Reading a nanobody interface on a YokE-like PH domain

An isoleucine in a target loop is the landmark of this site, with the starting nanobody's framework, CDR1 and CDR3 all gathered against it. The target is a YokE-like PH domain-containing protein, possibly just one domain of it. Every structure and binding effect described here is computed, not measured.

Target sequence: MGQFRKISSEELFPTEQLGPEIEGTVLFPTPNGMSELQGAYIATSERLFMNVDMGERVYERVVGMHEINGVASEEDTLTITFDIGPIKMVNLNIEDLRVFTDFLQSYIK

Starting nanobody (VHH): QVQLVETGGGLVQPGGSLRLSCTASGFTFSDYIMTWYRQAPGKQRELVAVIFEDGVTTNYTDSVRGRFTISRDNTKNMVYLQMNSLKPEDTAVYYCNVFPSTSWGQGTQVTVSS

Predicted starting complex, target first:
């Protein structure tokens, strides 16, 4: 079974287009402190699905494109900036990073 | 902007209890994971407890598990830390925070000494 769930067409809004996915390493609060966990982000024309593998469960957060203040890439690092702070994903495939970043930049403000 | 105000600290004897409170503003409180950290003199700030948006999913560092309880009230934008069976090694400044913010409040001092 894949590490993370897929988005089904039934979950999309009628005008929403499914976009790229990206997998990498994220910092996430755990009982042992801020830990590096595996994550996967899925973008659509309207939303960003952020998933973190916590072992026995996957934590999912869904935000609208309007909640994203910025997106940047550097080397193998993606940074997505929200009002309350930045989130980083590292150890990314460079081609996937370029595709994902370009997609986000097309749909965020 | 994120604002976090911690209260409820104080001086307590070993074995005693304290309840810390955190008032949060500047963000949609119910949408985010809330945390408590502590920093003892000369040490790095360490994560103590985590509570997810659902108010049910929680995690604790091993040294406080079974003694500390994190909770939240999404209608009041409050997060709490009930600390029971306090030990001298719990002495620290305690901070709440919202993941992934790097903005910190002033914290509240907890001192456990006989």
């Amino acid at each position: 079974m894949g590490q993370f769930r897929k988005i089904s067409s039934e979950e999309l809004f009628p005008t929403e287009q499914l976009g790229p996915e990206i997998e990498g390493t994220v910092l996430f609060p755990t009982p042992n402190g801020m830990s590096e966990l595996q994550g996967a982000y899925i973008a659509t024309s309207e939303r960003l699905f952020m998933n973190v593998d916590m072992g026995e469960r996957v934590y999912e957060r869904v935000v609208g494109m309007h909640e994203i203040n910025g997106v940047a890439s550097e080397e193998d690092t993606l940074t997505i900036t929200f009002d309350i702070g930045p989130i980083k994903m590292v150890n990314l495939n460079i081609e996937d990073l370029r595709v994902f970043t370009d997609f986000l930049q097309s749909y965020i403000k | 902007q994120v604002q976090l105000v911690e209260t409820g600290g104080g001086l307590v004897q070993p074995g005693g209890s304290l309840r810390l409170s955190c008032t949060a503003s500047g963000f949609t409180f119910s949408d985010y994971i809330m945390t408590w950290y502590r920093q003892a003199p000369g040490k790095q700030r360490e994560l103590v407890a985590v509570i997810f948006e659902d108010g049910v999913t929680t995690n604790y560092t091993d040294s406080v598990r079974g003694r500390f309880t994190i909770s939240r009230d999404n209608t009041k934008n409050m997060v709490y830390l009930q600390m029971n069976s306090l030990k001298p090694e719990d002495t620290a400044v305690y901070y709440c925070n919202v993941f992934p913010s790097t903005s910190w409040g002033q914290g509240t001092q907890v001192t456990v000494s006989s």

Numbering is sequential along each chain. Mutations are always in the binder, and each design is compared with the reference, the best design so far, beginning with the starting nanobody.

Design 1. Q: If T57E and N59S were adopted in CDR2, would they be worth keeping? A: Yes, predicted binding improves, and this becomes the reference. Binder T57 only grazes target R57, whereas glutamate forms a salt bridge with it. Serine, like asparagine before it, rests on target P31. The new charge pair is the likelier cause, though neither mutation is tested alone.

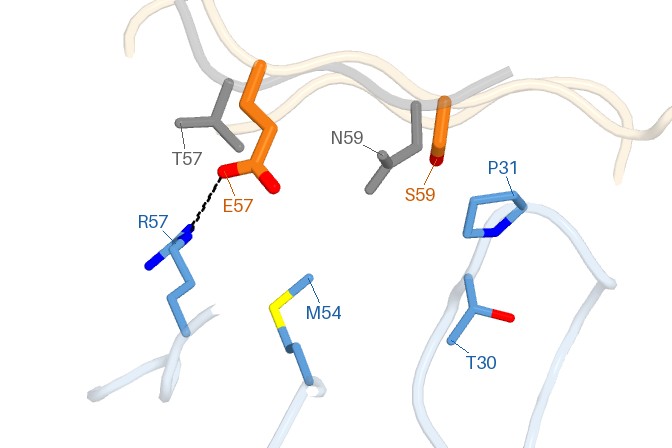
T57E and N59S near target P31, M54 and R57, with old side chains gray, new ones orange and target residues blue. In every panel, a dashed line is a polar contact in that particular model; the text goes by what most predictions agree on, which may be fewer bonds.

Design 2. Q: Does binding get worse or better with D31T, Y32W and I33F in CDR1? A: Better, the prediction says, and all three carry forward. Binder W32 keeps tyrosine's contacts with target R61 and I84 and adds V63, F82 and I87. Binder F33 adds target P29 to F28 and Y59. Position 31 gives up a backbone hydrogen bond to target R61, while binder S101 gains one with target I84. The larger aromatics plausibly cover more hydrophobic surface.

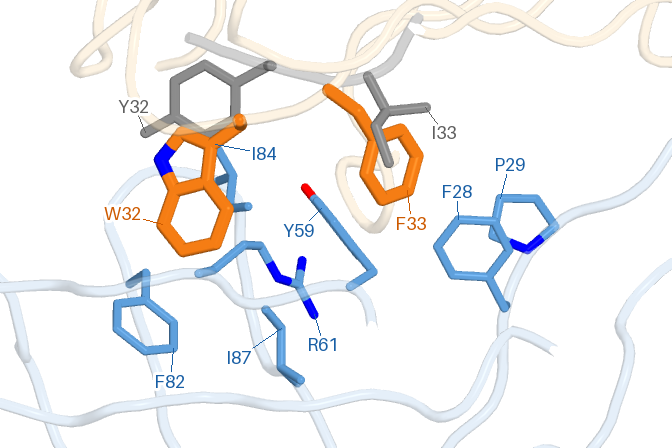
Y32W and I33F with target F28, P29, Y59, R61, F82, I84 and I87.

Design 3. Q: Are G26V and F33Y in CDR1, with V98A in CDR3, expected to increase affinity? A: No; a large decrease is expected, so the reference stands. Binder V26 finds no steady contact, and the smaller A98 nearly loses target I84. Binder Y33 hydrogen-bonds to the backbone of target P29 but leaves Y59. The pose shifts and binder W32 loses target V63 and F82, suggesting that the new bond poorly repays lost packing.

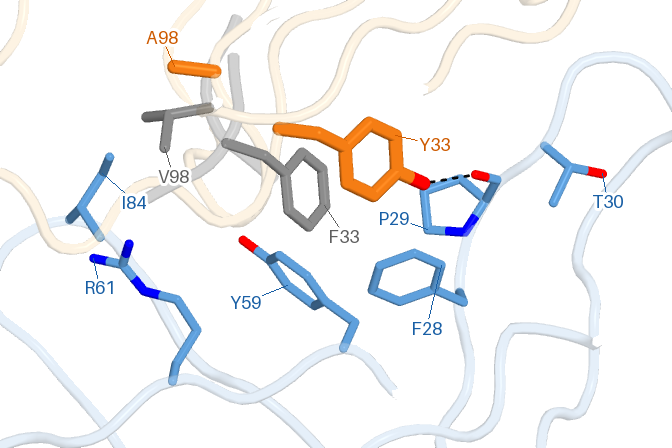
F33Y and V98A with target F28, P29, Y59 and I84.

Design 4. Q: Would T28F, F52M and P100T, one in each CDR, be worth keeping? A: No, predicted binding declines sharply. Binder F28 gains a backbone hydrogen bond to target D83, but M52 holds only target Y59, losing F28 and M54. Binder T100 moves to target F28, abandoning the I84 to I87 stretch that proline covers, and binder S101 loses its backbone bond. Proline's rigid ring may hold CDR3 in place.

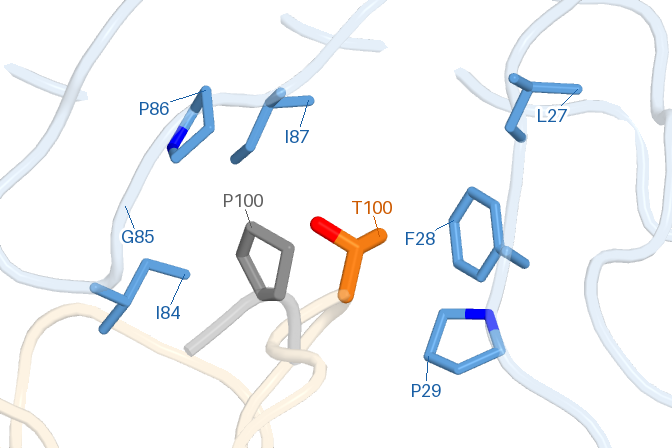
P100T with target F28, I84, G85, P86 and I87.

Design 5. Q: Is binding worse or better with F33Y and E57D? A: Worse, most likely, so both are dropped. Binder Y33 touches the same target residues as phenylalanine, and D57 still forms a salt bridge with target R57. The contacts do not explain the predicted decline.

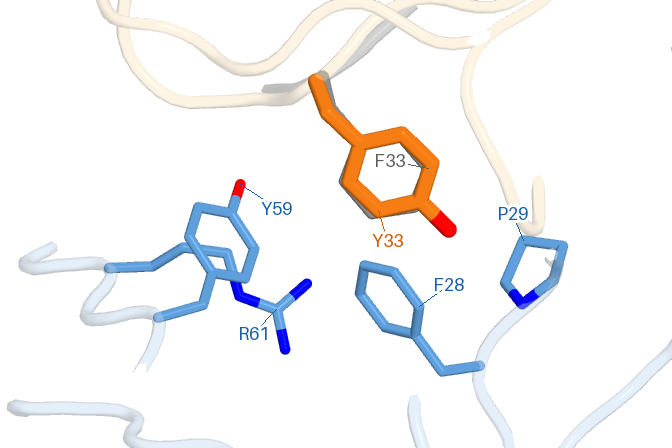
F33Y with target F28, P29, Y59 and R61.

Design 6. Q: Should G26N and V98N raise affinity? A: No; a large drop is expected, and neither is kept. Binder N26 has no stable partner, and N98 only brushes target I84, where valine packs. A polar amide probably suits that hydrocarbon poorly. However, as in design 3, glycine 26 is also replaced, and its backbone freedom could matter.

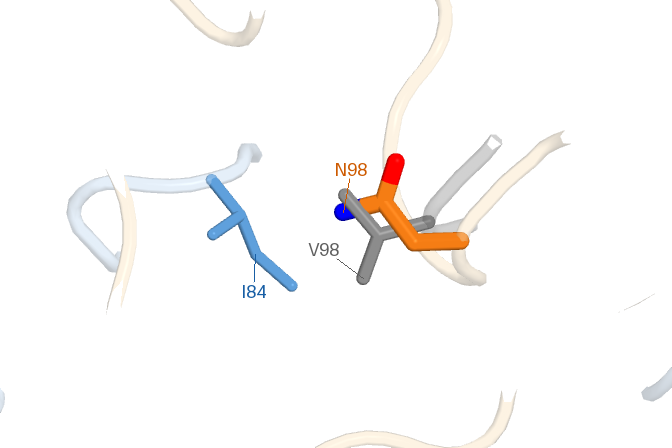
V98N beside target I84.

Design 7. Q: If F33L and F52W were adopted, would they earn their place? A: No, modelled binding falls steeply. Binder L33 loses target P29, and W52 loses target F28 despite its larger ring. New hydrogen bonds from binder T28 to target D83 do not rescue the design. Phenylalanine's shape seems to suit these positions better.

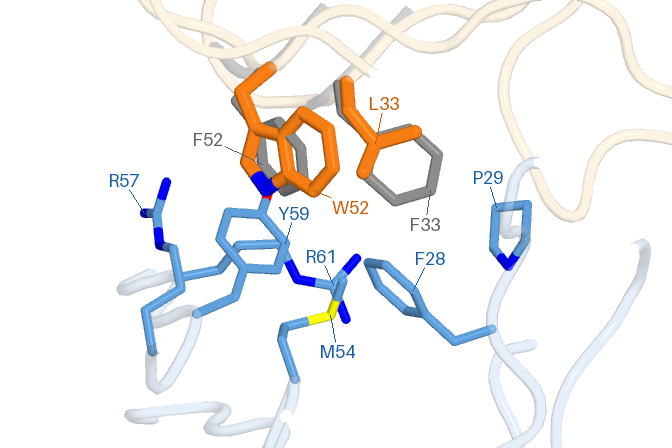
F33L and F52W with target F28, P29, M54 and Y59.

Design 8. Q: Which way does binding move with F33S and P100S? A: It is predicted to worsen, leaving the reference unchanged. Binder S33 gives up target F28, P29 and Y59, while S100 merely skims target M34 and I87. Binder S101 again loses its backbone bond. Small polar side chains probably leave these hydrophobic surfaces uncovered, though the contacts do not explain why the decline is milder than in design 7.

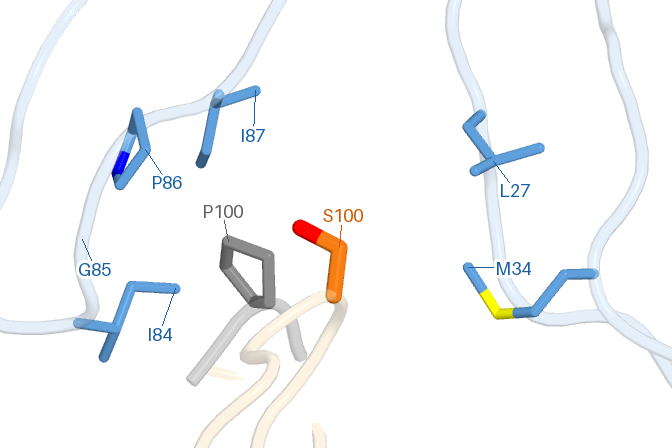
P100S with target M34, I84, G85, P86 and I87.

Design 9. Q: Are W32F and F52W expected to increase affinity? A: No; a large decrease is expected, and both are set aside. Binder F32 keeps target R61 and I84 but no longer reaches V63, F82 or I87. Binder W52 trades target F28 for R57. Swapping these rings preserves the composition, so where the bulk sits appears to matter.

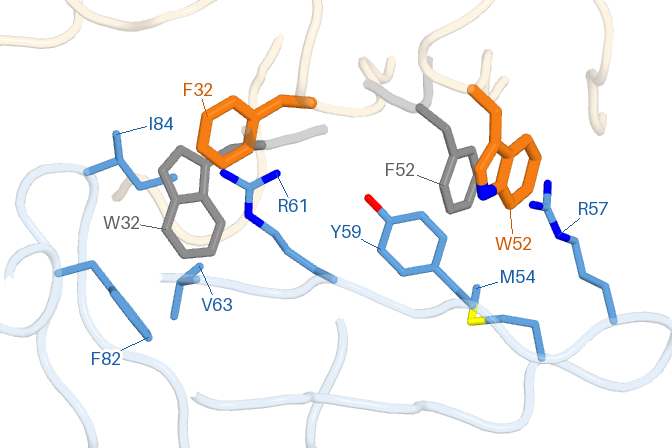
W32F and F52W with target M54, R57, Y59, R61, V63, F82 and I84.

Design 10. Q: Would W32Y, P100M and S101N be worth adopting? A: No, computed binding is far weaker. Binder Y32 hydrogen-bonds to target R61 and D83 but covers less hydrophobic surface. Binder M100 turns toward target V26 and F28, keeping only I87 of proline's partners, and N101 loses the backbone bond to target I84. The pose shifts, and the added polar bonds apparently cannot compensate.

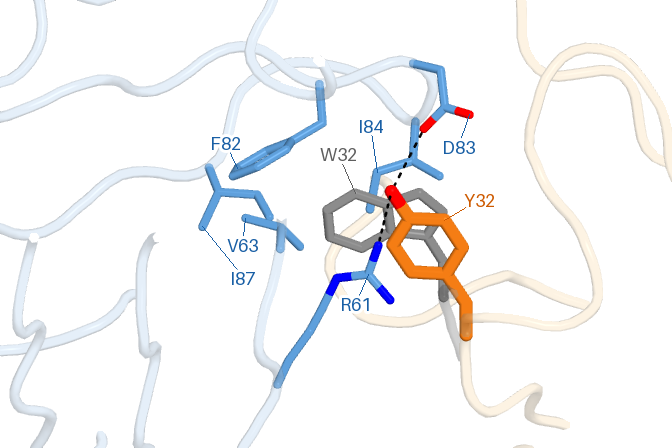
W32Y with target R61, V63, F82, D83, I84 and I87.

Design 11. Q: Does binding get worse or better with P100W and S101Y in CDR3? A: Much worse, most likely, so the reference stays. The original proline and serine lie against target I84 and its neighbours. Two bulky rings may not fit there, but the variant's pose is too uncertain to assign contacts.

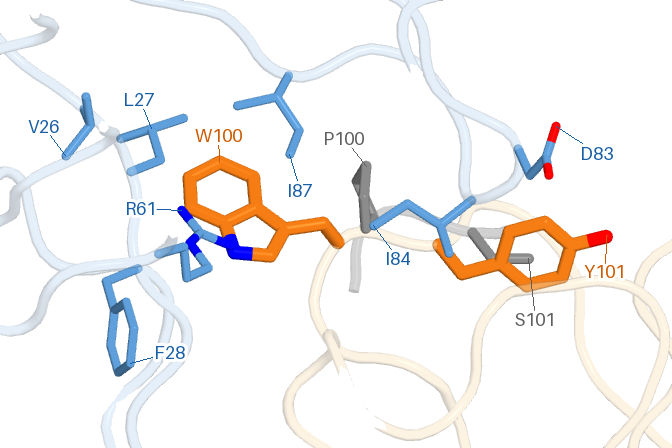
P100W and S101Y, laid onto the earlier design's pose, with target F28, I84 and I87.

Design 12. Q: Is higher affinity expected from F33E and F99I? A: No; it is expected to fall greatly, and neither carries forward. Binder E33 forms a salt bridge with target R57 but loses F28 and P29. In CDR3, I99 leaves target P29 and M34 for F28 and Y59. A salt bridge seems a poor exchange for aromatic packing around target P29.

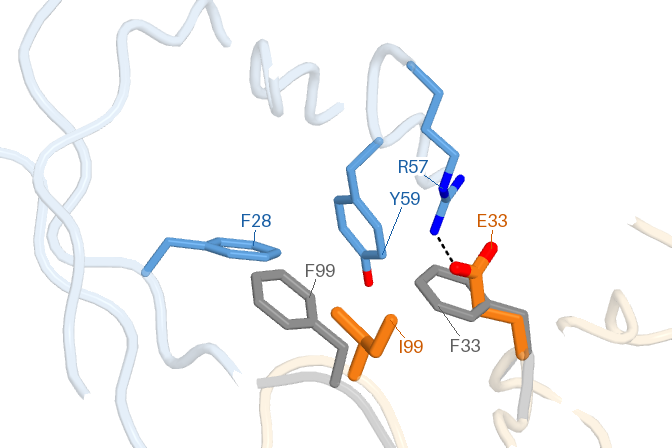
F33E and F99I, with the old binder laid onto the new pose, near target F28, R57 and Y59.

Design 13. Q: If T31L and F99W were adopted, would they be worth keeping? A: Yes, predicted binding improves, giving a new reference. Binder L31 packs against E67 in a target helix, which threonine hardly touches, and binder T28 gains a hydrogen bond to that glutamate. Binder W99 keeps target P29 and M34 and adds L27, although W32 loses target I87. Either mutation could help by extending the packing.

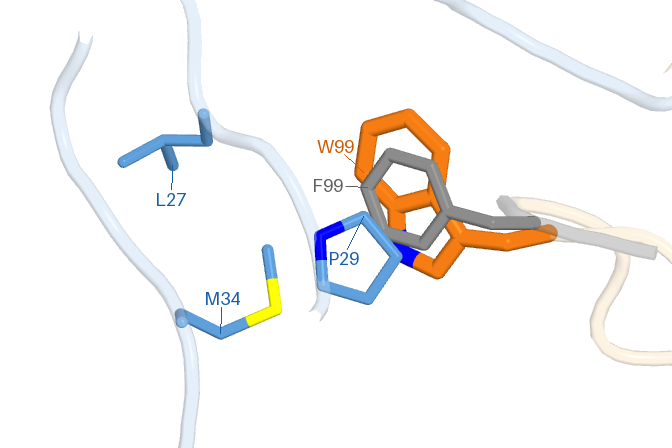
F99W with target L27, P29 and M34.

Design 14. Q: Is binding worse or better with T28E, W32I and P100M? A: Far worse, the model suggests, so all are discarded. No reliable pose emerges, leaving only the old contacts to reason from. Binder T28 hydrogen-bonds to target E67, which could repel a glutamate, and the other mutations remove both rings that flank target I84.

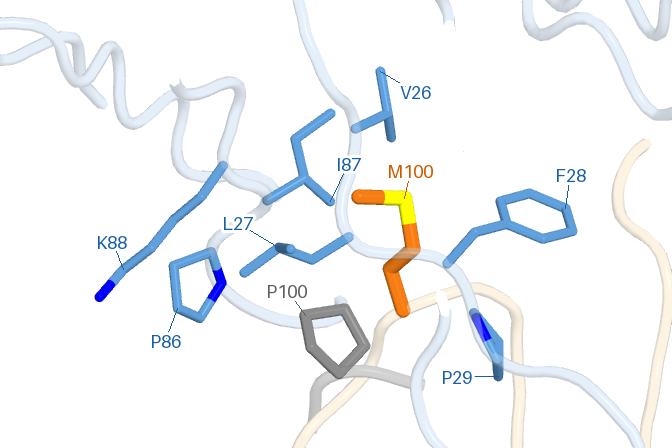
P100M with target V26, F28, P86 and I87.

Design 15. Q: Are S59V and W99M expected to increase affinity? A: No; a decrease is expected, and the reference holds. Binder V59 packs on target T30 and P31, where serine now makes little contact. Binder M99, however, retains only target M34, losing L27 and P29. A thin, flexible chain probably cannot replace the broad indole.

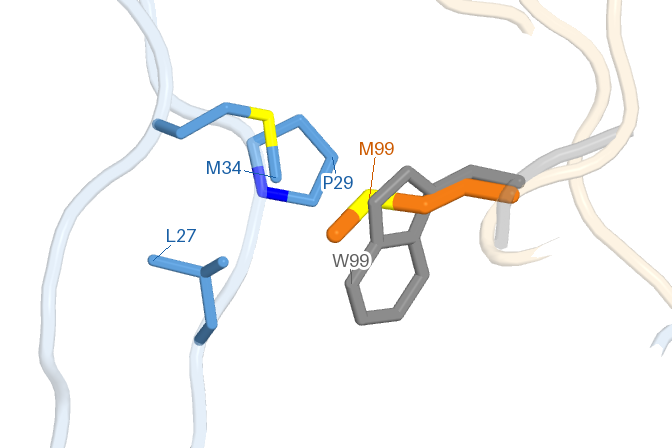
W99M with target L27, P29 and M34.

Design 16. Q: Would W32Y, F33I and W99F be worth keeping? A: No, predicted binding declines greatly. Each restores a starting residue: binder Y32 loses target V63 and F82, I33 loses target P29, and F99 trades target L27 for F28. The contacts with target E67 also vanish. The result supports the larger rings as a group, without ranking them.

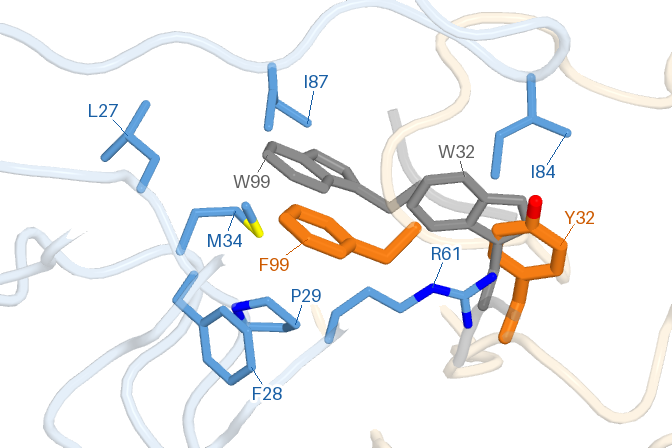
W32Y and W99F with target L27, F28, P29, M34, R61 and I84.

The best overall is design 13, which carries D31L, Y32W, I33F, T57E, N59S and F99W. It is predicted to bind far better than the start, with a confidently modelled interface.

Final sequence: QVQLVETGGGLVQPGGSLRLSCTASGFTFSLWFMTWYRQAPGKQRELVAVIFEDGVETSYTDSVRGRFTISRDNTKNMVYLQMNSLKPEDTAVYYCNVWPSTSWGQGTQVTVSS

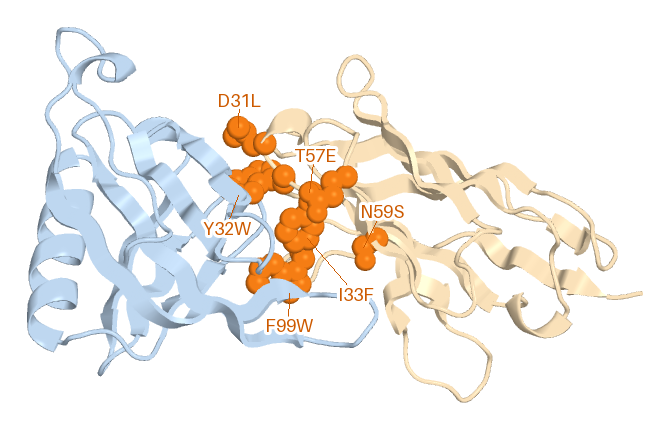
The final complex, target pale blue and binder pale orange, with side chains that differ from the start as orange spheres.

Because mutations come in groups, preferences at single positions remain inferences. Around target I84, the predictions favor a close hydrophobic fit: tryptophan at binder 32, reaching target V63 and F82, with binder F27, V98 and P100 alongside and S101 making a backbone bond. Over target L27, F28, P29, M34 and Y59, they favor aromatics: phenylalanine at binder 33 and 52, and tryptophan at 99. At the edges, they favor binder E57 opposite target R57, and binder T28 and L31 beside target E67, while binder E53 keeps its hydrogen bond to target Y59.

The predictions argue against shrinking the rings at binder 32, 33 and 99, enlarging F52, or replacing P100 or the G26 and V98 pair. Above all, they discourage giving up hydrophobic packing for an extra hydrogen bond or salt bridge.